The starting design was a 70-residue minibinder with three helices and a short strand, modelled against a DUF4265 domain-containing protein from Streptomyces. Every judgment of binding here came from a predicted interface, with structures and outcomes alike computed rather than measured.

Target sequence: MNKVRADHPDDAPEGPYVKVHFRLEIEEDWPPASVESLWAVDQGDGTVRLDNIPWFVRGIACGDIVATEPDDEGVRWAGEVVRRSENCTIRLIVFRDSGSGAARQSVINAFHGLGVCGEGIERFGMIALDVPPTADLAKVQRLLHHGVAQEWWDMEEGCVTARWRAASAS

Starting binder: MSRSRSRRSEYRLARLFFRELRERAEDLDEEELEELFEEFREFLEENGLVPYPGFNFEQFLDFLRRFRRR

Folding the sequences together gives this model.
């Protein structure tokens, strides 16, 4: 498995695990991919529950229940989100001149201390964060914004919830 | 709604991503740049990302040049 899920403390044993494929929206040749495949748990009713943190697909988060449609080759394509997990997906680009190569792991560890799971791409400075609704969203946001202000990283909200937005308005 | 997200946000991160990659690439010769491209392709594959048809070494170099400006 390419993506790490073992650190997520709320993972329940489920199966079977399957790949679900999302078509990516490409604008001015970005991102450099047309499809993102995520691991998911087959729900047995034509839907899957996502069990990966998305890198590029927008409006989706780990734990979301997504409808699927197999194509004529059996490839499972994602359809509508049927039920949202209330998790948020946040993406970071960690700047090389903000620290050492170990800085990416330190970033993941800091967010982990706030109840947030993360996956890093050490070579390319990219970190994907999965923020569960049980996390202290205001503290997560303060750390994110502090890092932006300190030029440690820049960030993108890949998928956020009303609760997340409410926390930022306070 | 996800529609409220700005396309400008994605361009910003694309620019920053390639800025960091470009700084890595600054002193590389062509052979080393080919190695970096292959590492990037491996990263895409390892993370379940399928490159679009036309994404090749020349397109990769174009990204490094195009997102260099500020």
């Amino acid at each position: 498995m390419n993506k790490v899920r073992a650190d997520h403390p709320d993972d329940a044993p489920e199966g079977p695990y399957v790949k679900v494929h999302f078509r990516l929206e490409i604008e001015e040749d970005w991102p450099p991919a047309s499809v993102e495949s995520l691991w998911a748990v087959d729900q047995g009713d034509g839907t899957v529950r996502l069990d990966n943190i998305p890198w590029f697909v927008r409006g989706i988060a780990c734990g979301d229940i997504v409808a699927t449609e197999p194509d004529d080759e059996g490839v499972r394509w994602a359809g509508e989100v049927v039920r949202r997990s209330e998790n948020c997906t946040i993406r970071l680009i960690v700047f090389r001149d903000s620290g050492s190569g170990a800085a990416r792991q330190s970033v993941i560890n800091a967010f982990h201390g706030l109840g947030v799971c993360g996956e890093g791409i050490e070579r390319f400075g990219m970190i994907a964060l999965d923020v569960p609704p049980t996390a202290d969203l205001a503290k997560v946001q303060r750390l994110l914004h502090h890092g932006v202000a300190q030029e440690w990283w820049d960030m993108e909200e890949g998928c956020v919830t009303a609760r997340w937005r409410a926390a930022s308005a306070s | 709604m996800s529609r409220s997200r700005s396309r400008r946000s994605e361009y910003r991160l694309a620019r920053l991503f390639f800025r960091e990659l470009r700084e890595r690439a600054e002193d590389l010769d062509e052979e080393e740049l080919e190695e970096l491209f292959e590492e990037f392709r491996e990263f895409l594959e390892e993370n379940g990302l399928v490159p679009y048809p036309g994404f090749n070494f020349e397109q990769f170099l174009d990204f490094l040049r195009r997102f260099r400006r500020r």

The binder's first two helices covered a hydrophobic patch formed by target Ile93, Phe95, Ile121 and Phe124. Its short strand paired with the target strand at Ser34 and Val35, while several of its aromatic side chains gathered around a target loop containing Asp29, Trp30 and Pro32. Each variant was built on, and compared with, the best design so far, called the baseline.

## Val50→Ala

Binder Val50 sat in the short strand, hydrogen bonding through its backbone to target Ser34 and Val35 and resting against Val35. With alanine there, the design came out behind in the prediction. No reliable pose emerged. Alanine can make the same backbone bonds, so the likely losses were side-chain packing and valine's preference for strands.

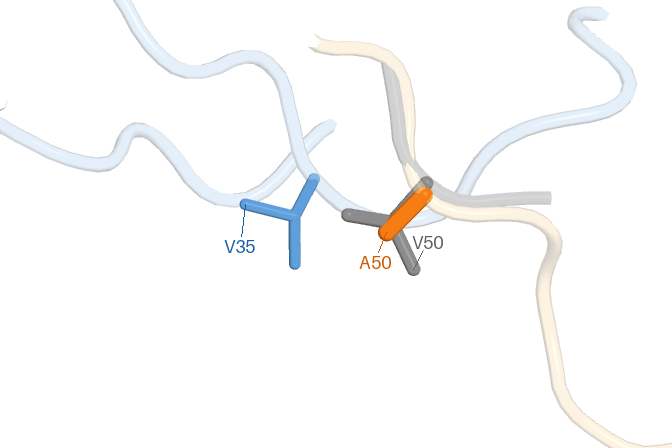
Binder Val50→Ala beside target Val35, with the old side chain gray, the new one orange and the target blue. Only one of the repeated predictions is pictured each time, with dashes for its possible hydrogen bonds; the text counts only contacts that most of the models share.

## Glu10→His and Val50→Trp

This variant put tryptophan at the same strand position and histidine at binder Glu10, a loop residue that grazed target Arg58 and Glu156. The prediction placed it far behind, without a dependable pose. The indole may have been too bulky for the paired strands, although its effect could not be separated from the histidine's.

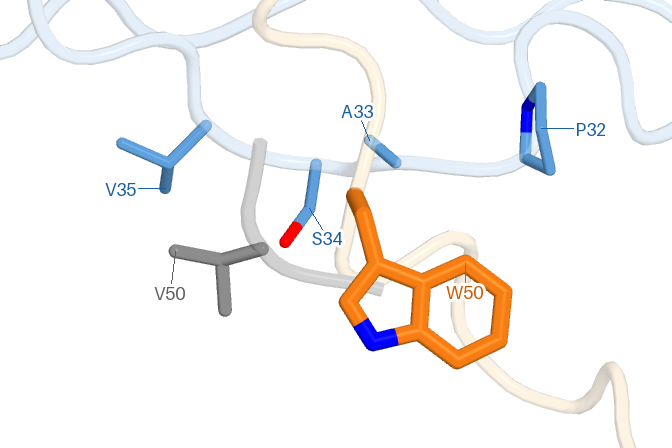
Val50→Trp laid onto the earlier design's pose, with target Pro32, Ala33, Ser34 and Val35.

## Leu21→Phe

Leu21, in the binder's first helix, lay against target Phe124. Phenylalanine came out about level in the prediction and was not kept. The new ring only brushed Phe124 and the pose shifted, with binder Arg12 reaching target Phe95 but losing its hydrogen bond to the Met155 backbone. Gains and losses apparently cancelled.

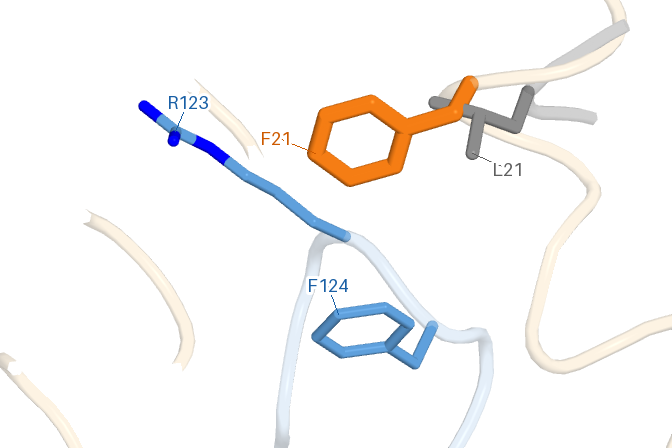
Leu21→Phe near target Arg123 and Phe124, with the old binder laid onto the new pose.

## Phe55→Ala

From a binder loop, Phe55 leaned on target Pro32. Cutting it back to alanine left the design behind in the prediction, and the binder could not be placed with confidence. Aromatic faces pack well against proline rings, and a methyl group probably could not supply that surface.

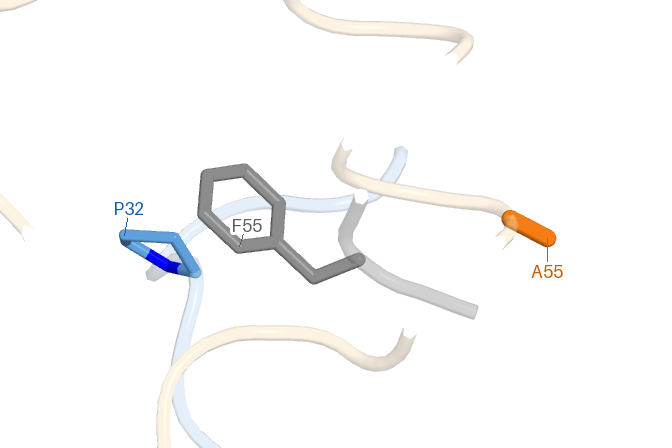
Phe55→Ala laid onto the earlier design's pose, beside target Pro32.

## Phe43→Met

Phe43, in the binder's second helix, contacted target Ile121 and Phe124. The methionine variant came out ahead in the prediction and became the baseline. Met43 kept both partners, while binder Arg24 gained packing against target Arg96 and a hydrogen bond to the Arg123 backbone. A flexible hydrophobic chain may have let the helices settle more comfortably than the rigid ring had.

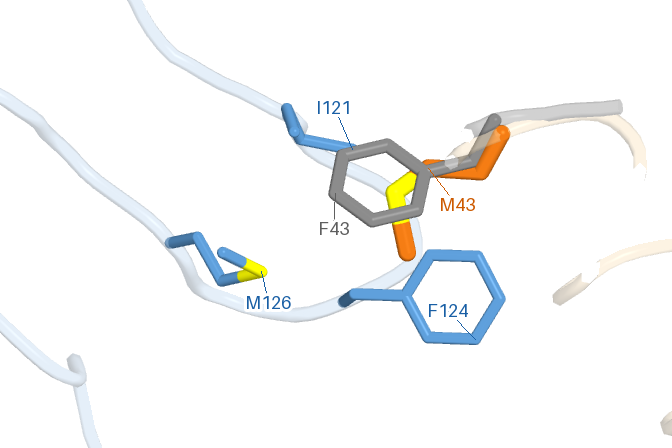
Phe43→Met among target Ile121, Phe124 and Met126.

## Ala14→Leu and Arg66→Phe

Binder Ala14, in the first helix, touched target Trp30. Binder Arg66, in the third, bonded to the backbone of target Glu28 and formed a salt bridge with Asp29. Together the substitutions fell behind in the prediction. Leu14 reached target Pro32 as well as Trp30, but Phe66 found no lasting partner. Losing the polar contacts may have outweighed the added packing, though neither substitution was tested alone.

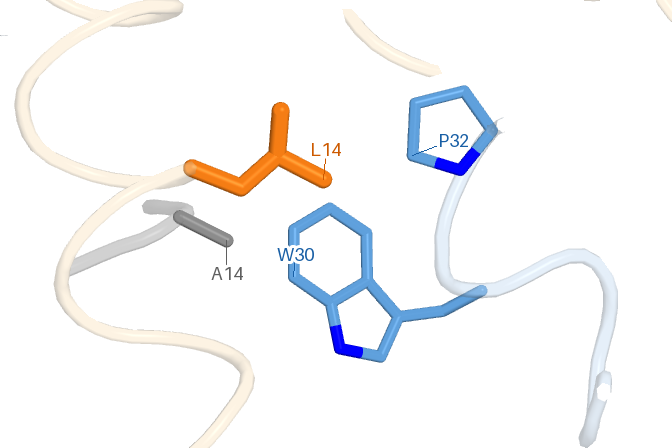
Ala14→Leu with target Trp30 and Pro32, the old binder laid onto the new pose.

## Pro51→Asn

Pro51, in the binder's strand, made only glancing contact with target Pro32, Ala33 and Ser34. Asparagine came out far behind in the prediction and gave no trustworthy pose. Such light contacts did not explain so large a loss. Proline may have been holding the backbone in a shape that positioned its neighbours.

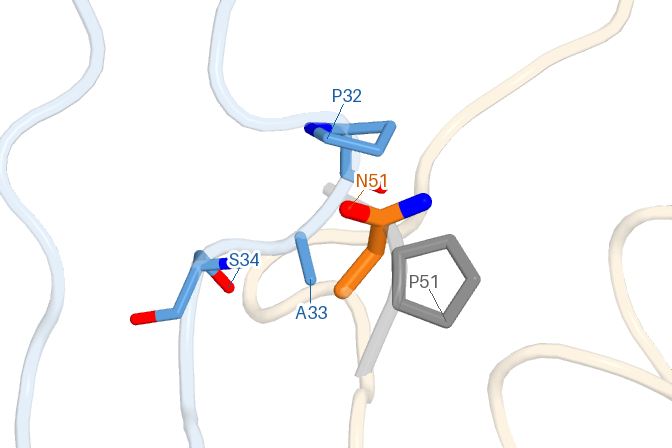
Pro51→Asn alongside target Pro32, Ala33 and Ser34.

## Val50→Glu

Here glutamate replaced the binder valine that paired with target Ser34 and Val35. In the prediction, this variant finished behind the baseline. The strand pairing and the Val35 contact survived, but the binder's first helix lost some packing against target Ile93 and Phe95. As with the other replacements, the result suggested that a compact, branched hydrophobic residue suited this strand best.

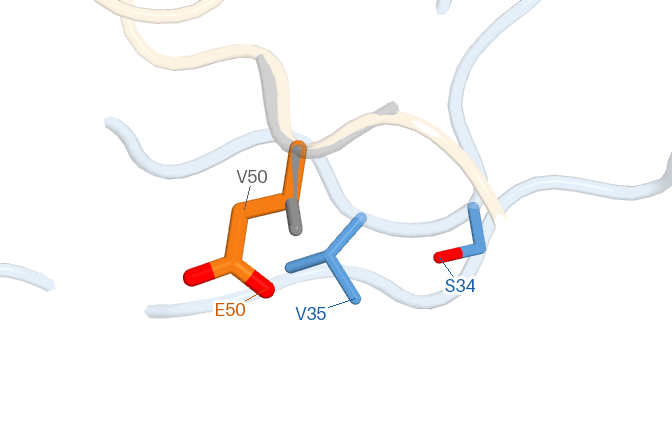
Val50→Glu opposite target Ser34 and Val35.

## Glu10→Arg and Phe63→Asn

In the baseline, binder Glu10 formed a salt bridge with target Arg58 but lay near the like-charged Glu27. Binder Phe63, in the third helix, covered target Asp29 and Trp30. The double substitution came out behind in the prediction. Arg10 simply reversed the arrangement, pairing with Glu27 while approaching Arg58, and Asn63 scarcely reached Asp29. Lost aromatic packing was a plausible cause, but was not isolated.

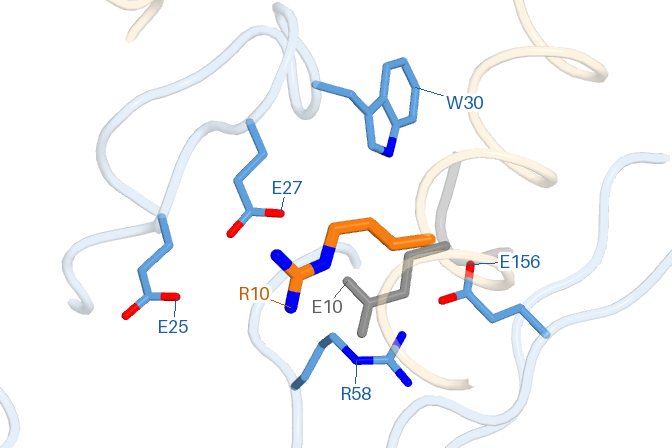
Glu10→Arg among target Glu25, Glu27, Trp30, Arg58 and Glu156.

## Leu21→Ile

Binder Leu21, still against target Phe124, was exchanged for its isomer. The prediction put the variant neither ahead nor behind, so leucine stayed. Isoleucine made the same contact. Taken with the phenylalanine result, this suggested a position that tolerated several hydrophobic shapes.

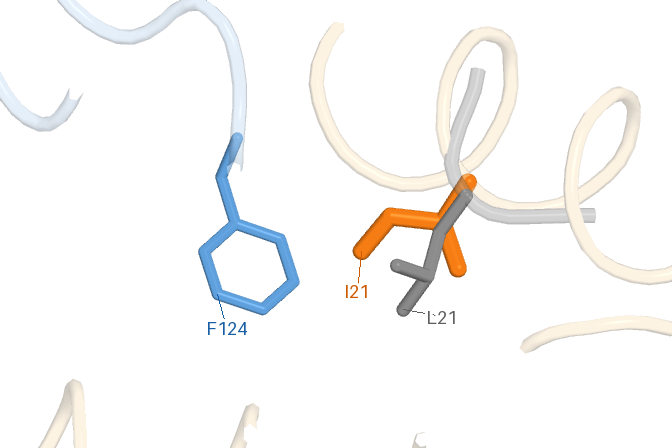
Leu21→Ile next to target Phe124.

## Glu39→Ile

Glu39, in the binder's second helix, lay along target Arg123 and Phe124. Isoleucine put the design behind in the prediction. It retained only the Arg123 contact, and binder Arg24 lost its packing against target Arg96. Glutamate's reach and negative charge probably fitted better beside the arginine, although the salt bridge they formed in the starting design was not evident in this baseline.

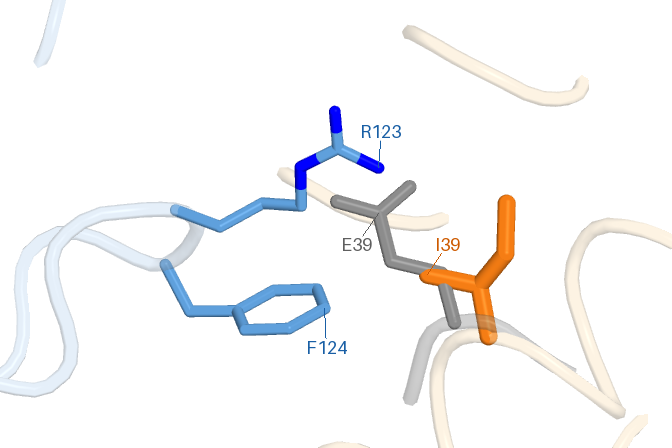
Glu39→Ile beside target Arg123 and Phe124.

## Glu39→Thr

Threonine, small and polar, next replaced the same binder glutamate against target Arg123 and Phe124. It too came out behind in the prediction, touching Arg123 but not Phe124. Polarity alone therefore seemed insufficient. Both replacements were shorter, uncharged and branched at the beta carbon, which can be awkward in a helix, and any of these features could have mattered.

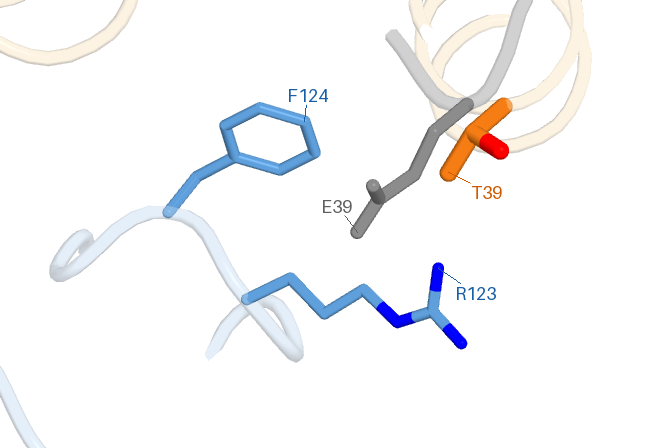
Glu39→Thr beside target Arg123 and Phe124.

## Phe17→Leu

Phe17 projected from the binder's first helix onto target Ile93, Phe124 and Met126. With leucine, the design moved ahead in the prediction, and the substitution joined Met43 in the baseline. Leu17 held Ile93 and Met126, while nearby binder Leu13 gained contacts with target Phe56 and Arg91. The smaller side chain may have allowed the helix to seat better.

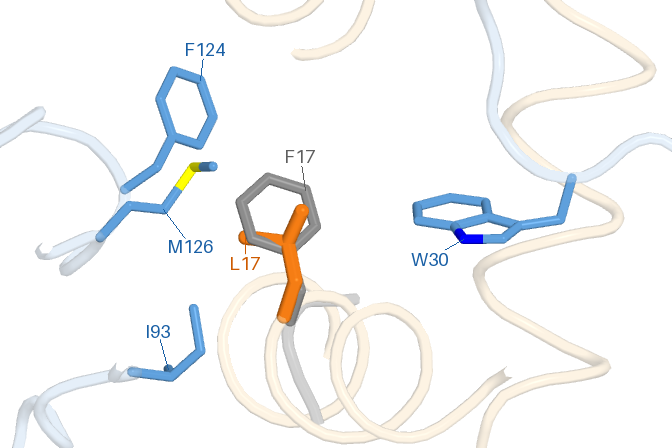
Phe17→Leu with target Trp30, Ile93, Phe124 and Met126.

## Arg66→Phe and Arg69→Trp

Binder Arg66 now rested on target Glu28 and bonded to its backbone, whereas Arg69, in the binder's tail, had no consistent partner. Making both aromatic left the variant behind in the prediction. Phe66 again made no stable contact, and Trp69 only skimmed target Asp154. Both variants containing Phe66 had now lost ground, suggesting that the acidic target loop preferred arginine, though each carried a second substitution.

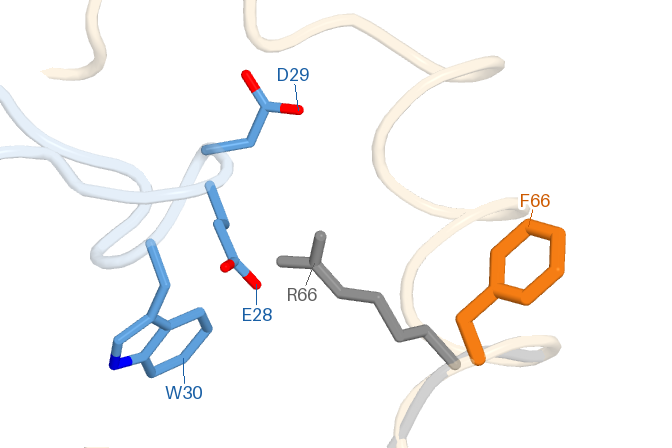
Arg66→Phe near target Glu28, Asp29 and Trp30.

## Leu13→Val and Phe55→Met

Leu13, in the binder's first helix, nestled among target Phe56, Arg91, Ile93 and Glu156, and binder Phe55 still lay on target Pro32. This pair of substitutions came out far behind in the prediction, with no convincing pose. Valine may have been too short for its site and methionine a poor stand-in for the ring, but their shares of the loss were unknown.

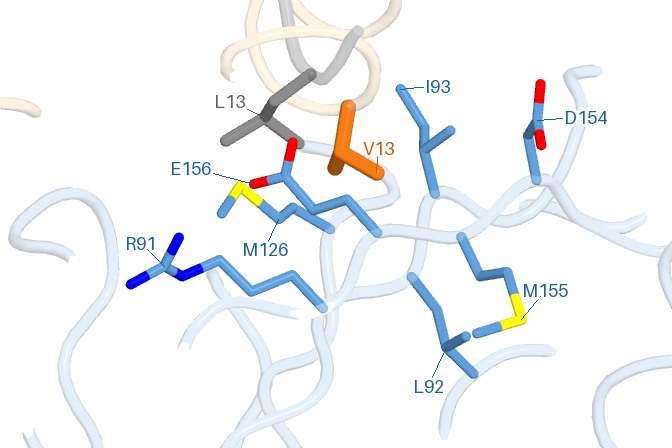
Leu13→Val with target Arg91, Leu92, Ile93, Met126, Asp154, Met155 and Glu156.

## Leu13→Tyr and Arg41→Leu

Tyrosine took the place of binder Leu13 against target Phe56, Arg91, Ile93 and Glu156. Leucine replaced binder Arg41, a second-helix residue with no persistent target contact. The variant came out ahead in the prediction, and both substitutions were kept.

Tyr13 retained the old partners, added target Trp55, Leu92 and Met126, and hydrogen bonded to the backbones of Leu92 and Ile127. Binder Tyr11 also rearranged its contacts along the target loop, while Leu41 stayed out of the interface. A ring that filled the site and offered a hydroxyl to the backbone was the likelier explanation, although an effect of Leu41 on the binder's fold could not be excluded.

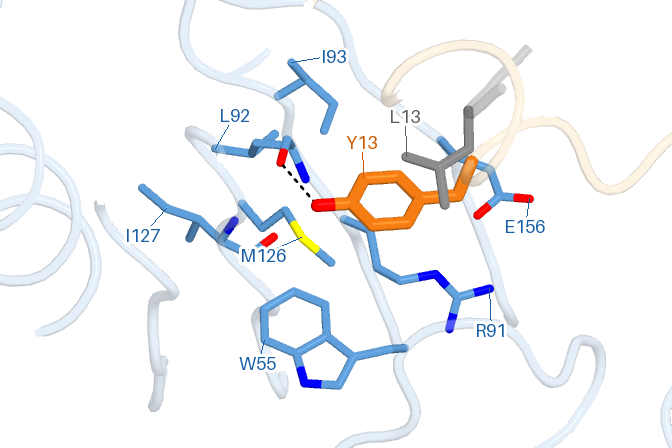
Leu13→Tyr among target Trp55, Arg91, Leu92, Ile93, Met126, Ile127 and Glu156.

## The resulting design

That last variant was the best overall, carrying Leu13→Tyr, Phe17→Leu, Arg41→Leu and Phe43→Met. It came out far ahead of the starting design in the prediction, with a confidently modelled interface.

Final binder: MSRSRSRRSEYRYARLLFRELRERAEDLDEEELEELFEEFLEMLEENGLVPYPGFNFEQFLDFLRRFRRR

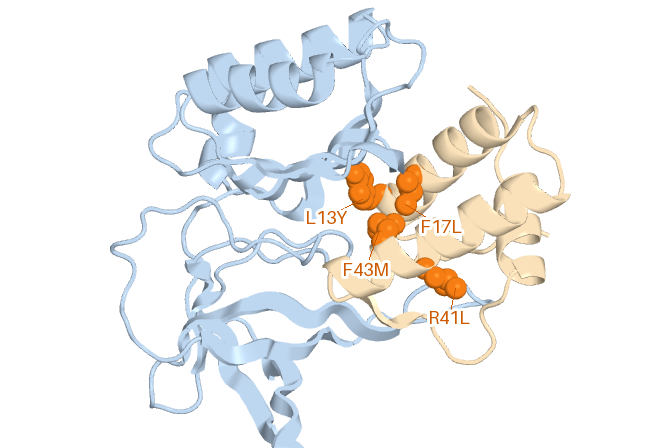
The whole final complex, with the target pale blue, the binder pale orange and the side chains changed from the start as orange spheres.

Against this target, the predictions favored a binder that engaged three regions. The first was the hydrophobic surface around target Ile93, Phe124 and Met126. Here binder positions 17 and 43 did better with leucine and methionine than with phenylalanine, while position 21 accepted each hydrophobic residue tried. In the adjoining site, the best design had tyrosine at binder position 13, combining broad packing with hydrogen bonds to the target backbone.

The second was the strand edge at target Ser34 and Val35, where the predictions favored valine at binder position 50, followed by proline. The third was the target loop from Glu28 to Pro32, which appeared to want aromatic cover from binder Phe55 and, less certainly, Phe63. Around these regions, glutamate was preferred at binder position 39 and possibly arginine at 66, although neither was among the final design's main contacts.

The predictions argued against a tiny or charged residue at binder position 50, and probably a bulky one, as well as against removing the ring at 55 or putting short, branched residues at 39. They also cautioned against treating a lightly contacting residue as free to change, since replacing binder Pro51 with asparagine was by itself enough to put a design far behind.